# Reshaping a nanobody against a sulfur carrier protein

The target is the molybdopterin synthase sulfur carrier subunit from Gammaproteobacteria: MKNIKVLFFGKLKEIWENNHLNLKTESSNIEELYSELLKSASSEPFKSSIKVARNDEFCDWSTTIEDGDEVAFLPPASGG

The starting nanobody, our initial lead, is: EVQLVESGGGLVQAGGSLRLSCVASGITLEGNVNAWYRQPPGNERDWVATIYRRSADYADSVKGRFTVSRDNAKNTLYLQMNSLEPEDTATYYCWDDDADIWGQGTLVTVSS

Computed backbone of the complex, before any changes:
């Protein structure tokens, strides 16, 4: 069981209606964490368009998460 | 009101360098996600670089040649472009995630 702080940026904040969540999870990587987060999402954004960061640094979706980590989901620009 | 204003574009020979600036007003860039995009003549807008806190990511075509940075005291986003190629010719736009806005763009033309 890990305590993870999740940050949402841009239009992702509208999907979870929040700019952050504190989550207790048994997910082992960011991809699994995101699948868990989708259970409470109001819609399902394309994963391929989203960048991820762990503890302030860009990383891969396969990156392992650990207790106390901060995981951010960063959308692409929308048409303007 | 919120604005992003790009500058620093111009005509440069291949192999040259330019530094683009994007000055924000009405919002604070610190803590946000900022990016540069470019639109080559007659083509779609392409992603170039994104900066988030202490980390930056780049399109493969510009890695090693371009550097994105942000000066929080000046509320300004920069793009340092080195070893420019004719294929880098485009209008360059900066973007802020919180406001989800673009600047007017600044034209970069790289001649061979």
């Amino acid at each position: 069981m890990k305590n993870i702080k999740v940050l949402f940026f841009g239009k992702l904040k509208e999907i979870w209606e929040n700019n952050h969540l504190n989550l207790k999870t048994e997910s082992s990587n960011i991809e699994e964490l995101y699948s868990e987060l989708l259970k409470s999402a109001s819609s399902e954004p394309f994963k391929s368009s989203i960048k991820v960061a762990r503890n302030d640094e860009f990383c891969d979706w396969s990156t392992t998460i650990e207790d106390g980590d901060e995981v951010a989901f960063l959308p692409p620009a929308s048409g303007g | 009101e919120v604005q992003l204003v790009e500058s620093g574009g111009g005509l440069v020979q291949a192999g040259g360098s330019l530094r683009l600036s994007c000055v924000a007003s009405g919002i604070t860039l610190e803590g946000n996600v900022n990016a540069w995009y470019r639109q080559p003549p007659g083509n779609e807008r392409d992603w170039v670089a994104t900066i988030y806190r202490r980390s930056a990511d780049y399109a493969d075509s510009v890695k090693g040649r371009f550097t994105v940075s942000r000066d929080n005291a000046k509320n300004t986003l920069y793009l340092q472009m080195n070893s420019l190629e004719p294929e880098d010719t485009a209008t360059y736009y900066c973007w802020d995630d919180d406001a989800d806005i673009w600047g007017q763009g600044t034209l970069v033309t790289v001649s061979s």

The site centres on a nonpolar patch formed by target Phe9, Ala53, Phe58, Ala72 and Leu74. Around it lie the target's charged Lys13, Lys51, Asp56, Glu57 and Glu70, and its Pro75–Ala77 loop.

Numbering is sequential along each chain, without an antibody scheme, and residues belong to the nanobody unless marked as the target's. All structures and binding effects here are computed, so however believable, they remain unmeasured predictions.

## Tyr52Lys/Ala56Gly

What happens when CDR2 takes Tyr52Lys/Ala56Gly? Predicted affinity decreases sharply. Tyr52 covers the target's nonpolar patch, while Ala56 only grazes target Phe58. The mutant cannot be placed reliably, but exchanging a ring for a charge probably suits that patch poorly.

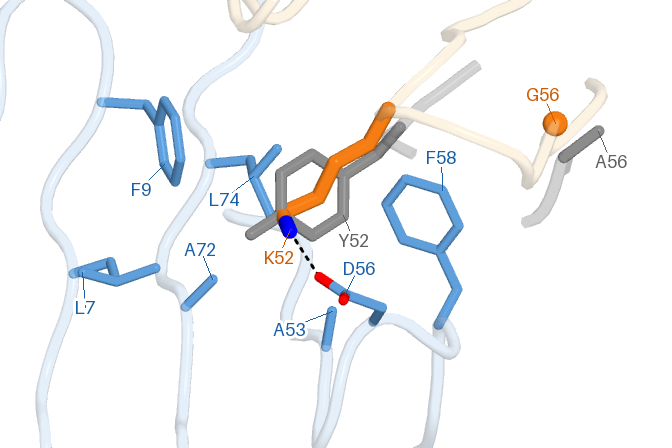
Tyr52Lys/Ala56Gly near target Phe9 and Phe58, with old side chains gray, new ones orange and target residues blue. Here and below, any dashes link polar atoms that lie close in one sampled model; the text goes by what most predictions agree on, which may be fewer bonds.

## Thr50Gly/Tyr52Ile/Trp95Leu/Asp97Lys

How does Thr50Gly/Tyr52Ile/Trp95Leu/Asp97Lys fare? It is predicted to impair binding severely. Besides Tyr52, it replaces Thr50, which touches target Phe58, and two CDR3 residues: Trp95, against target Pro76 and Ala77, and Asp97, hydrogen-bonded to the target Gly10 backbone. No dependable structure emerges to show which loss matters.

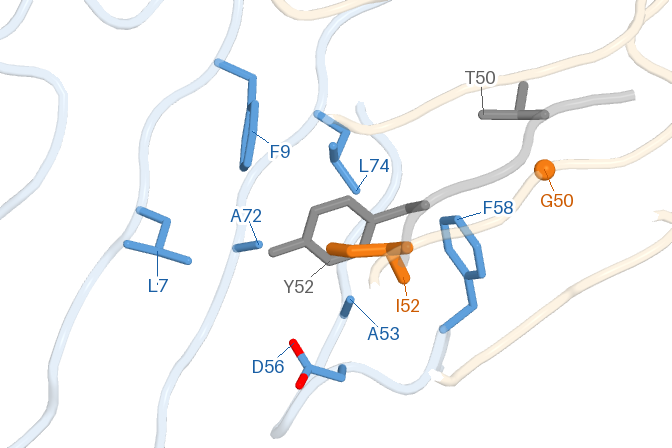
Tyr52Ile and Thr50Gly beside target Phe9, Phe58 and Leu74.

## Val33Ala/Tyr52Glu

What follows from Val33Ala/Tyr52Glu? Predicted affinity decreases greatly, and the binding mode is uncertain. CDR1's Val33 rests on target Phe9 and Leu74. Alanine offers them less surface, and Glu52 would plausibly bring an unwelcome negative charge near target Asp56.

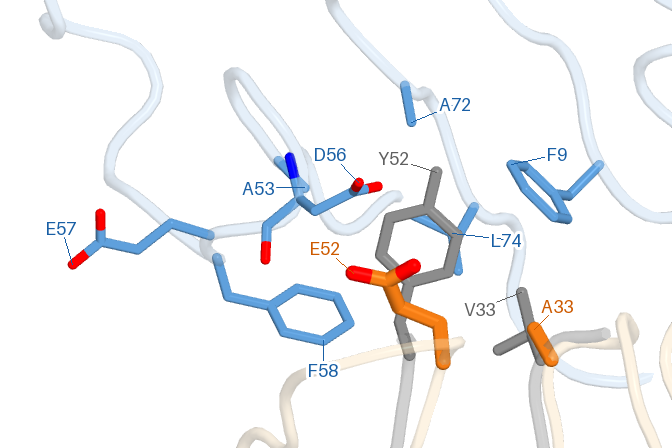
Val33Ala/Tyr52Glu with target Phe9, Asp56 and Leu74.

## Val33Leu/Arg54Met/Ser55Arg/Trp95Ile

What does Val33Leu/Arg54Met/Ser55Arg/Trp95Ile do across the three CDRs? It is predicted to impair binding greatly. Arg54 hardly meets the target, but Ser55 hydrogen-bonds to the target Phe58 backbone. That bond or the packing at 33 and 95 may suffer, though no trustworthy structure confirms it.

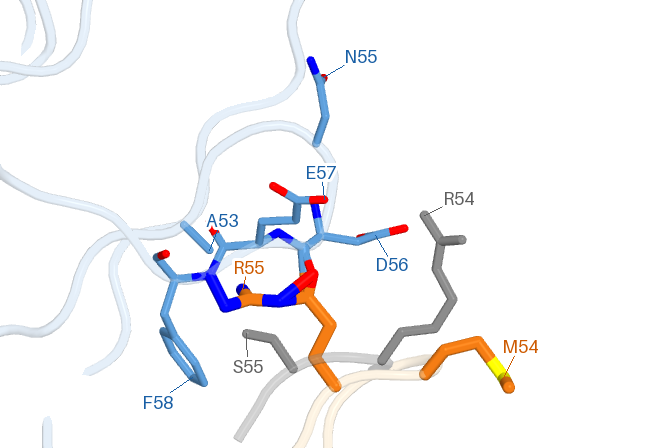
Ser55Arg and Arg54Met by target Asn55, Asp56, Glu57 and Phe58.

## Val33Pro/Ser55Arg

And Val33Pro/Ser55Arg? Predicted affinity decreases steeply. Pro33 still touches target Phe9 and Leu74, while Arg55 trades the backbone hydrogen bond for a salt bridge to target Glu57. Thr50, Tyr52 and Trp95 each lose a contact, suggesting a disturbed fit that the new bridge cannot repay.

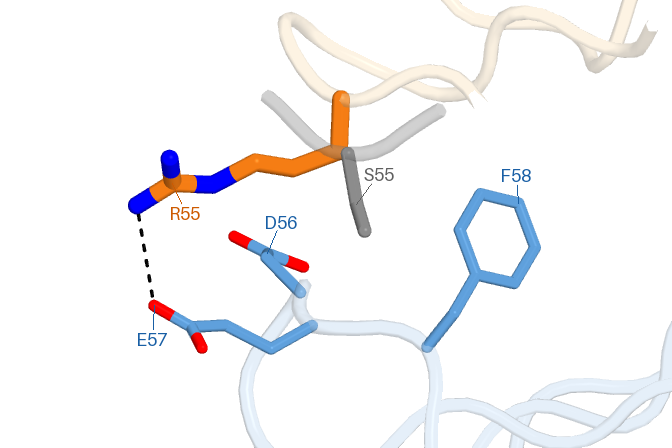
Ser55Arg with target Asp56, Glu57 and Phe58.

## Tyr52Arg/Ala56Pro

How does CDR2 respond to Tyr52Arg/Ala56Pro? The pair is predicted to impair binding heavily, with no convincing placement. Arginine probably substitutes poorly for a ring on the nonpolar patch, and proline may distort the loop.

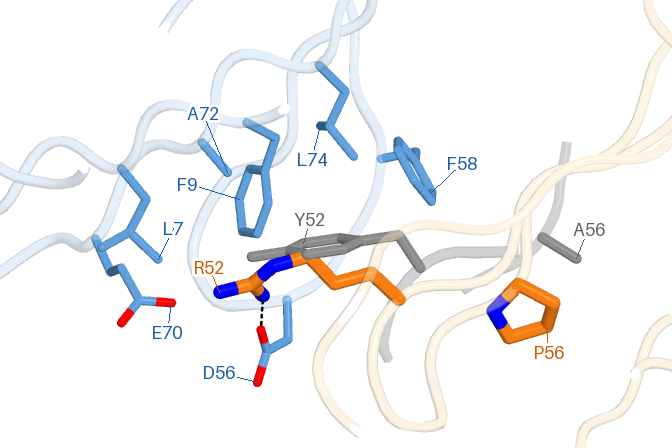
Tyr52Arg/Ala56Pro near target Phe9, Asp56 and Glu70.

## Ala56Gly/Asp57Pro

What comes of Ala56Gly/Asp57Pro? There is a large decrease in predicted affinity. CDR2's Asp57 forms a salt bridge with target Lys51 and touches target Phe58. The mutant's contacts are unresolved, but adjacent glycine and proline could reshape the backbone.

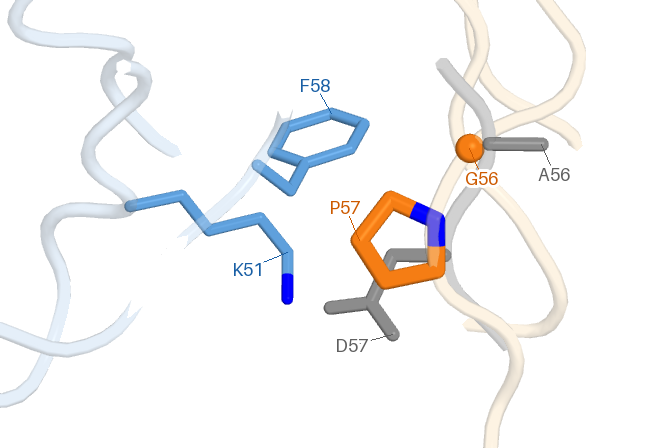
Ala56Gly/Asp57Pro overlaid on the earlier design's pose, with target Lys51 and Phe58.

## Asp57Phe/Asp100Ala

What if Asp57Phe/Asp100Ala removes two acids? Predicted affinity decreases. Phe57 touches target Lys51 and Phe58 without the salt bridge, and CDR3's Ala100 gives up links to target Lys11 and Ser78. Asp97 gains a bridge to target Lys13, but Trp47, Thr50 and Trp95 lose packing, which may contribute to the decline.

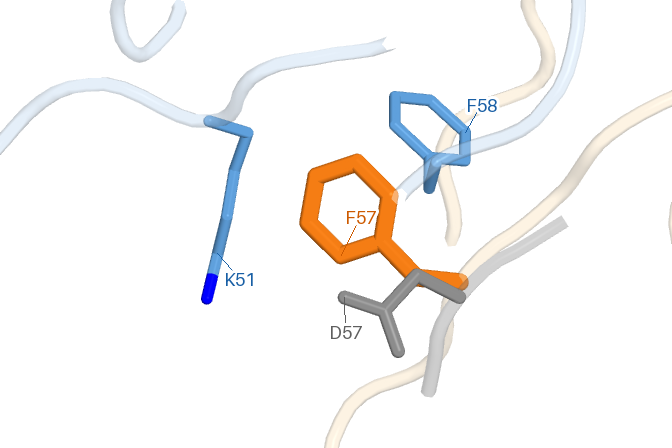
Asp57Phe beside target Lys51 and Phe58.

## Tyr52Phe/Asp97Ser

Where does Tyr52Phe/Asp97Ser leave things? Predicted affinity is essentially unchanged, and the starting nanobody remains the current lead. Phe52 keeps the nonpolar contacts, losing only target Asp56, while Ser97 loses the hydrogen bond to target Gly10. Tyrosine's ring thus seems more important than its hydroxyl.

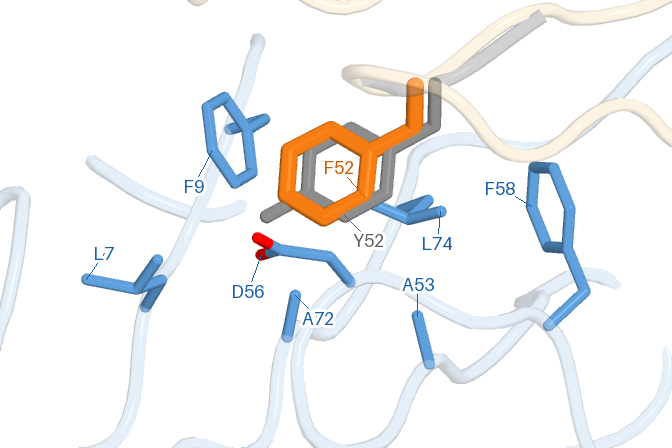
Tyr52Phe among target Phe9, Asp56 and Phe58.

## Val33Phe/Asp100Glu

What is the effect of Val33Phe/Asp100Glu? Predicted affinity increases, making this the current lead. Phe33 retains target Phe9 and Leu74 and reaches target Pro75. Glu100 leaves target Lys11 and Ser78 for a salt bridge with target Lys13, which Asp97 also engages. Fuller nonpolar coverage or the new charge pairing may outweigh packing lost at 52, 95 and 97.

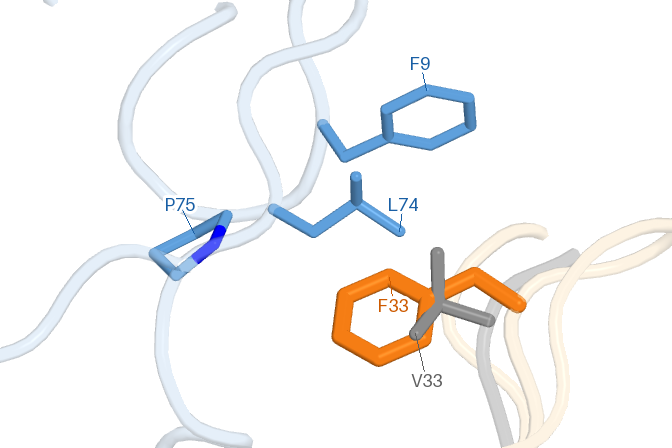
Val33Phe with target Phe9, Leu74 and Pro75.

## Phe33Leu/Ala56Met

How does Phe33Leu/Ala56Met compare with this lead? It is predicted to impair binding markedly. Leu33 misses target Pro75, Met56 merely brushes target Phe58, and Thr50 loses that ring. Ser55 and Asp97 gain backbone hydrogen bonds, which apparently cannot offset the poorer packing.

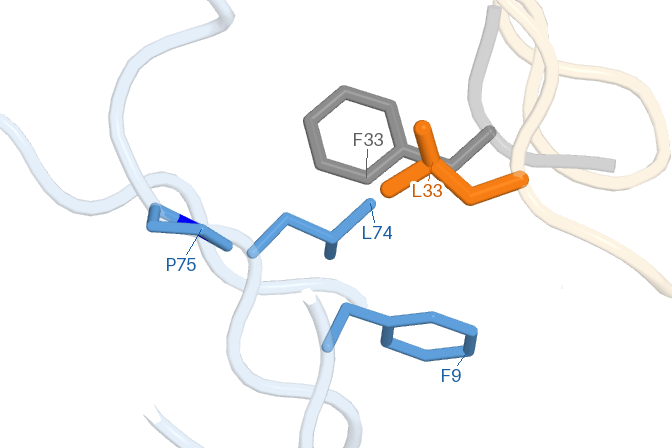
Phe33Leu with target Phe9, Leu74 and Pro75.

## Tyr52Trp/Ala56Thr/Asp97Glu/Asp98Tyr

What about Tyr52Trp/Ala56Thr/Asp97Glu/Asp98Tyr? This mutant is predicted to improve binding, and all four replacements carry forward. Trp52 keeps the nonpolar patch and adds target Leu7 and Asp56. Glu97 preserves aspartate's interactions and adds packing against target Gly10, although Glu100 loses its salt bridge. Thr56 and Tyr98 make little or no contact, so the broader ring and longer acid are the likelier contributors.

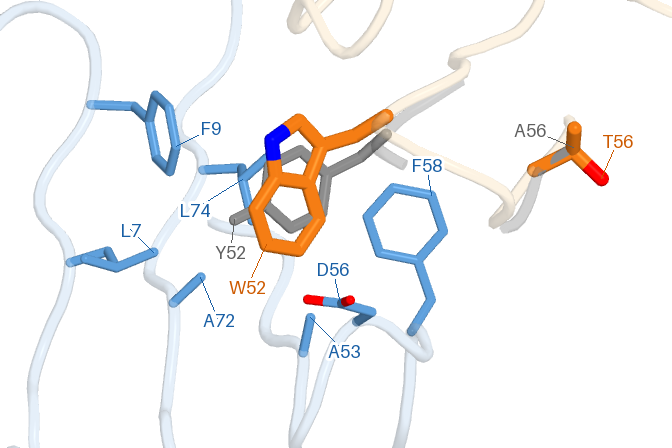
Tyr52Trp and Ala56Thr near target Leu7, Phe9, Asp56 and Phe58.

## Arg53Leu/Ser55Asn

What does Arg53Leu/Ser55Asn bring to CDR2? Predicted affinity decreases sharply. Leu53 still touches target Asp56 but forfeits arginine's salt bridges to target Asp56 and Glu70. Asn55 adds a hydrogen bond to the target Asp56 backbone, yet Phe33 and Trp52 lose target Phe9 and Leu7, respectively. The missing positive charge is a likely cause.

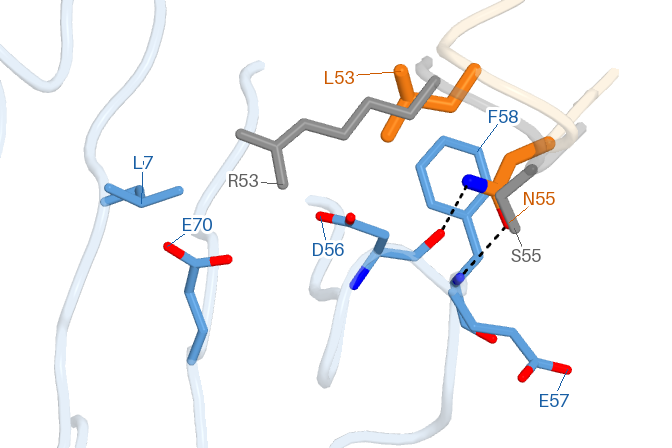
Arg53Leu/Ser55Asn beside target Asp56, Phe58 and Glu70.

## Phe33Leu/Trp52Tyr/Arg53Val/Ser55Phe

How does Phe33Leu/Trp52Tyr/Arg53Val/Ser55Phe perform? It is predicted to impair binding severely and yields no reliable complex. Shrinking both central aromatics, removing Arg53's charge and adding bulk at Ser55's hydrogen-bonding position could each contribute.

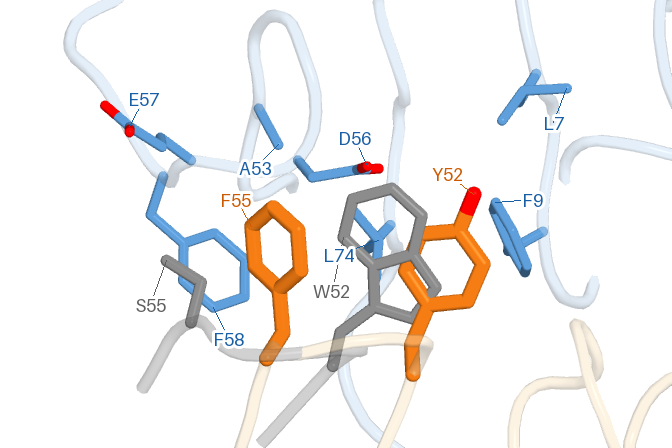
Trp52Tyr and Ser55Phe with target Phe9, Glu57 and Phe58.

## Phe33Lys/Asp57Asn

What results from Phe33Lys/Asp57Asn? Predicted affinity decreases greatly, leaving the new contacts unknown. Lysine would put charge beside target Phe9 and Leu74, probably at a cost, and asparagine cannot keep the salt bridge to target Lys51.

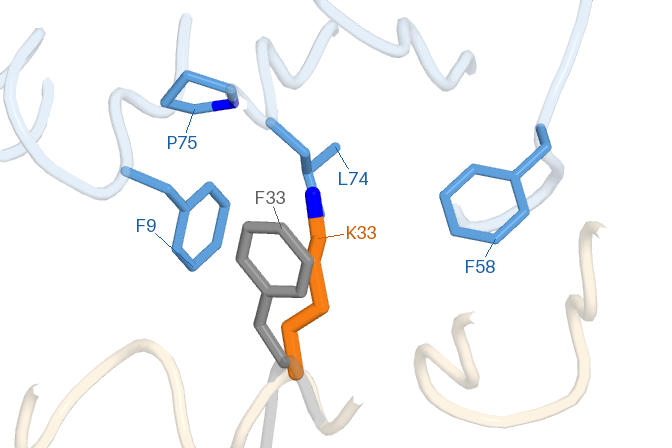
Phe33Lys superimposed on the earlier design's pose, with target Phe9, Leu74 and Pro75.

## Phe33Leu/Thr50Ser/Ser55Pro/Thr56Ala

And Phe33Leu/Thr50Ser/Ser55Pro/Thr56Ala? Together these are predicted to impair binding heavily. No clear binding mode emerges, but smaller side chains at 33 and 50 may thin the packing, while Pro55 may disrupt the hydrogen bond to target Phe58.

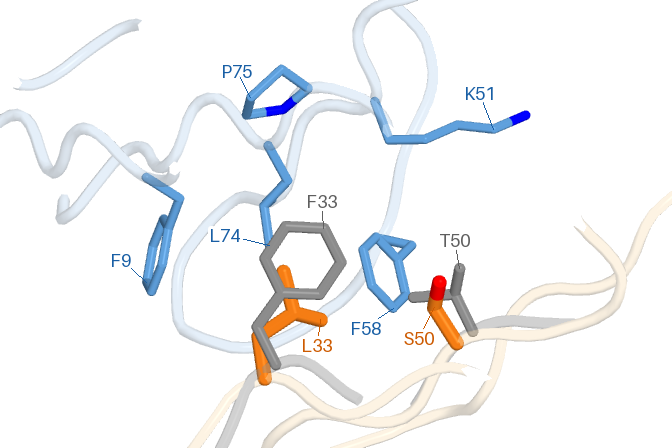
Phe33Leu and Thr50Ser near target Phe9, Phe58 and Leu74.

## Phe33Val/Thr56Ala

What happens when Phe33Val/Thr56Ala restores two starting residues? Predicted affinity decreases. Val33 falls short of target Pro75, and Thr50, Trp52 and Asp57 each lose a packing contact. Since position 56 scarcely meets the target either way, the lost ring is the likelier explanation.

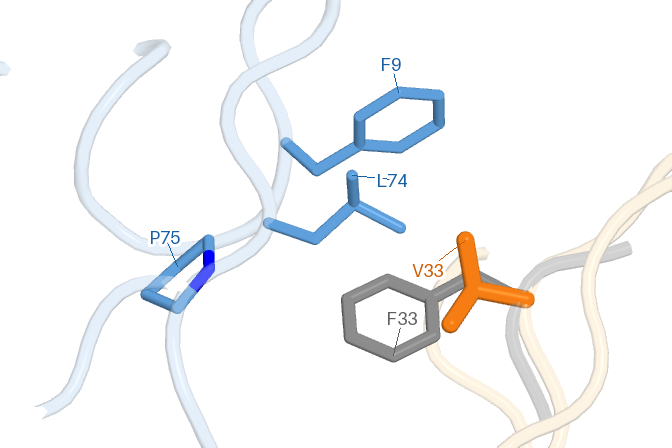
Phe33Val with target Phe9, Leu74 and Pro75.

## Thr50Tyr/Asp57Val

How does Thr50Tyr/Asp57Val fare? It is predicted to improve binding and becomes the current lead. Tyr50 keeps target Phe58 and also lies against target Lys51, while Val57 keeps only target Phe58, surrendering the salt bridge. Aromatic packing along the lysine may more than compensate. Phe33 loses target Pro75, so that contact alone seems insufficient to explain the preference for phenylalanine.

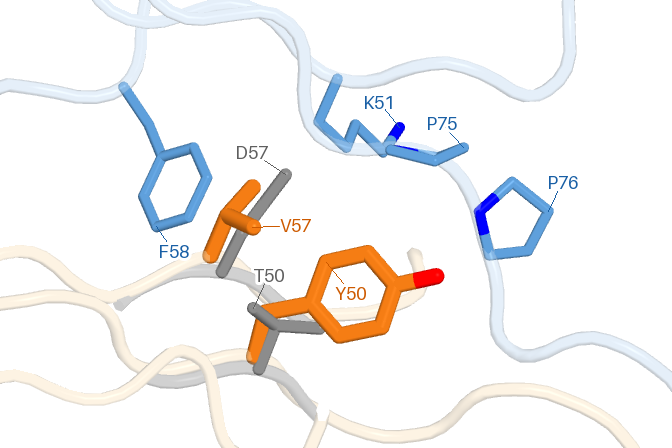
Thr50Tyr/Asp57Val beside target Lys51 and Phe58.

## What this target wants from a binder

The best design carries Val33Phe/Thr50Tyr/Tyr52Trp/Ala56Thr/Asp57Val/Asp97Glu/Asp98Tyr/Asp100Glu, with a confidently modelled interface and far higher predicted affinity than the start.

Its sequence is: EVQLVESGGGLVQAGGSLRLSCVASGITLEGNFNAWYRQPPGNERDWVAYIWRRSTVYADSVKGRFTVSRDNAKNTLYLQMNSLEPEDTATYYCWDEYAEIWGQGTLVTVSS

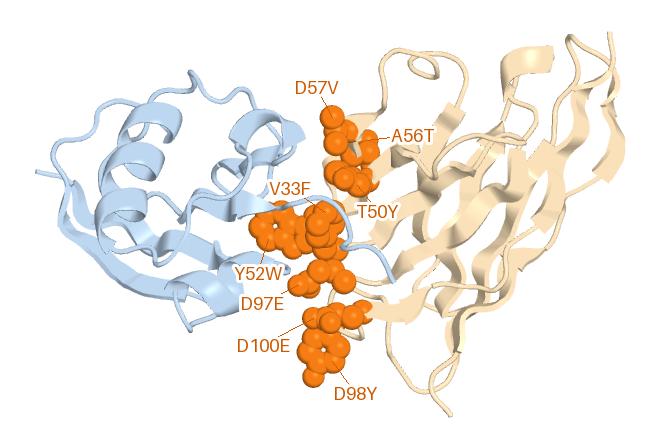
The final complex, with the target pale blue, the nanobody pale orange and replaced side chains as orange spheres.

The predictions favor an aromatic core: Phe33 on target Phe9 and Leu74, Trp52 across the nonpolar patch, and Tyr50 against target Lys51 and Phe58, paired with Val57. Around it, they favor Arg53 bridging target Asp56 and Glu70, a small Ser55 bonding to the target Phe58 backbone, and an acid at 97 meeting target Gly10 and Lys13. Tyr37, Trp95 and Trp102 remain against target Ala77.

They disfavor charge at 33 or 52, aliphatic substitutes for those rings, loss of Arg53, and proline at 55 to 57. Because every mutant combines replacements, each of these preferences is an inference.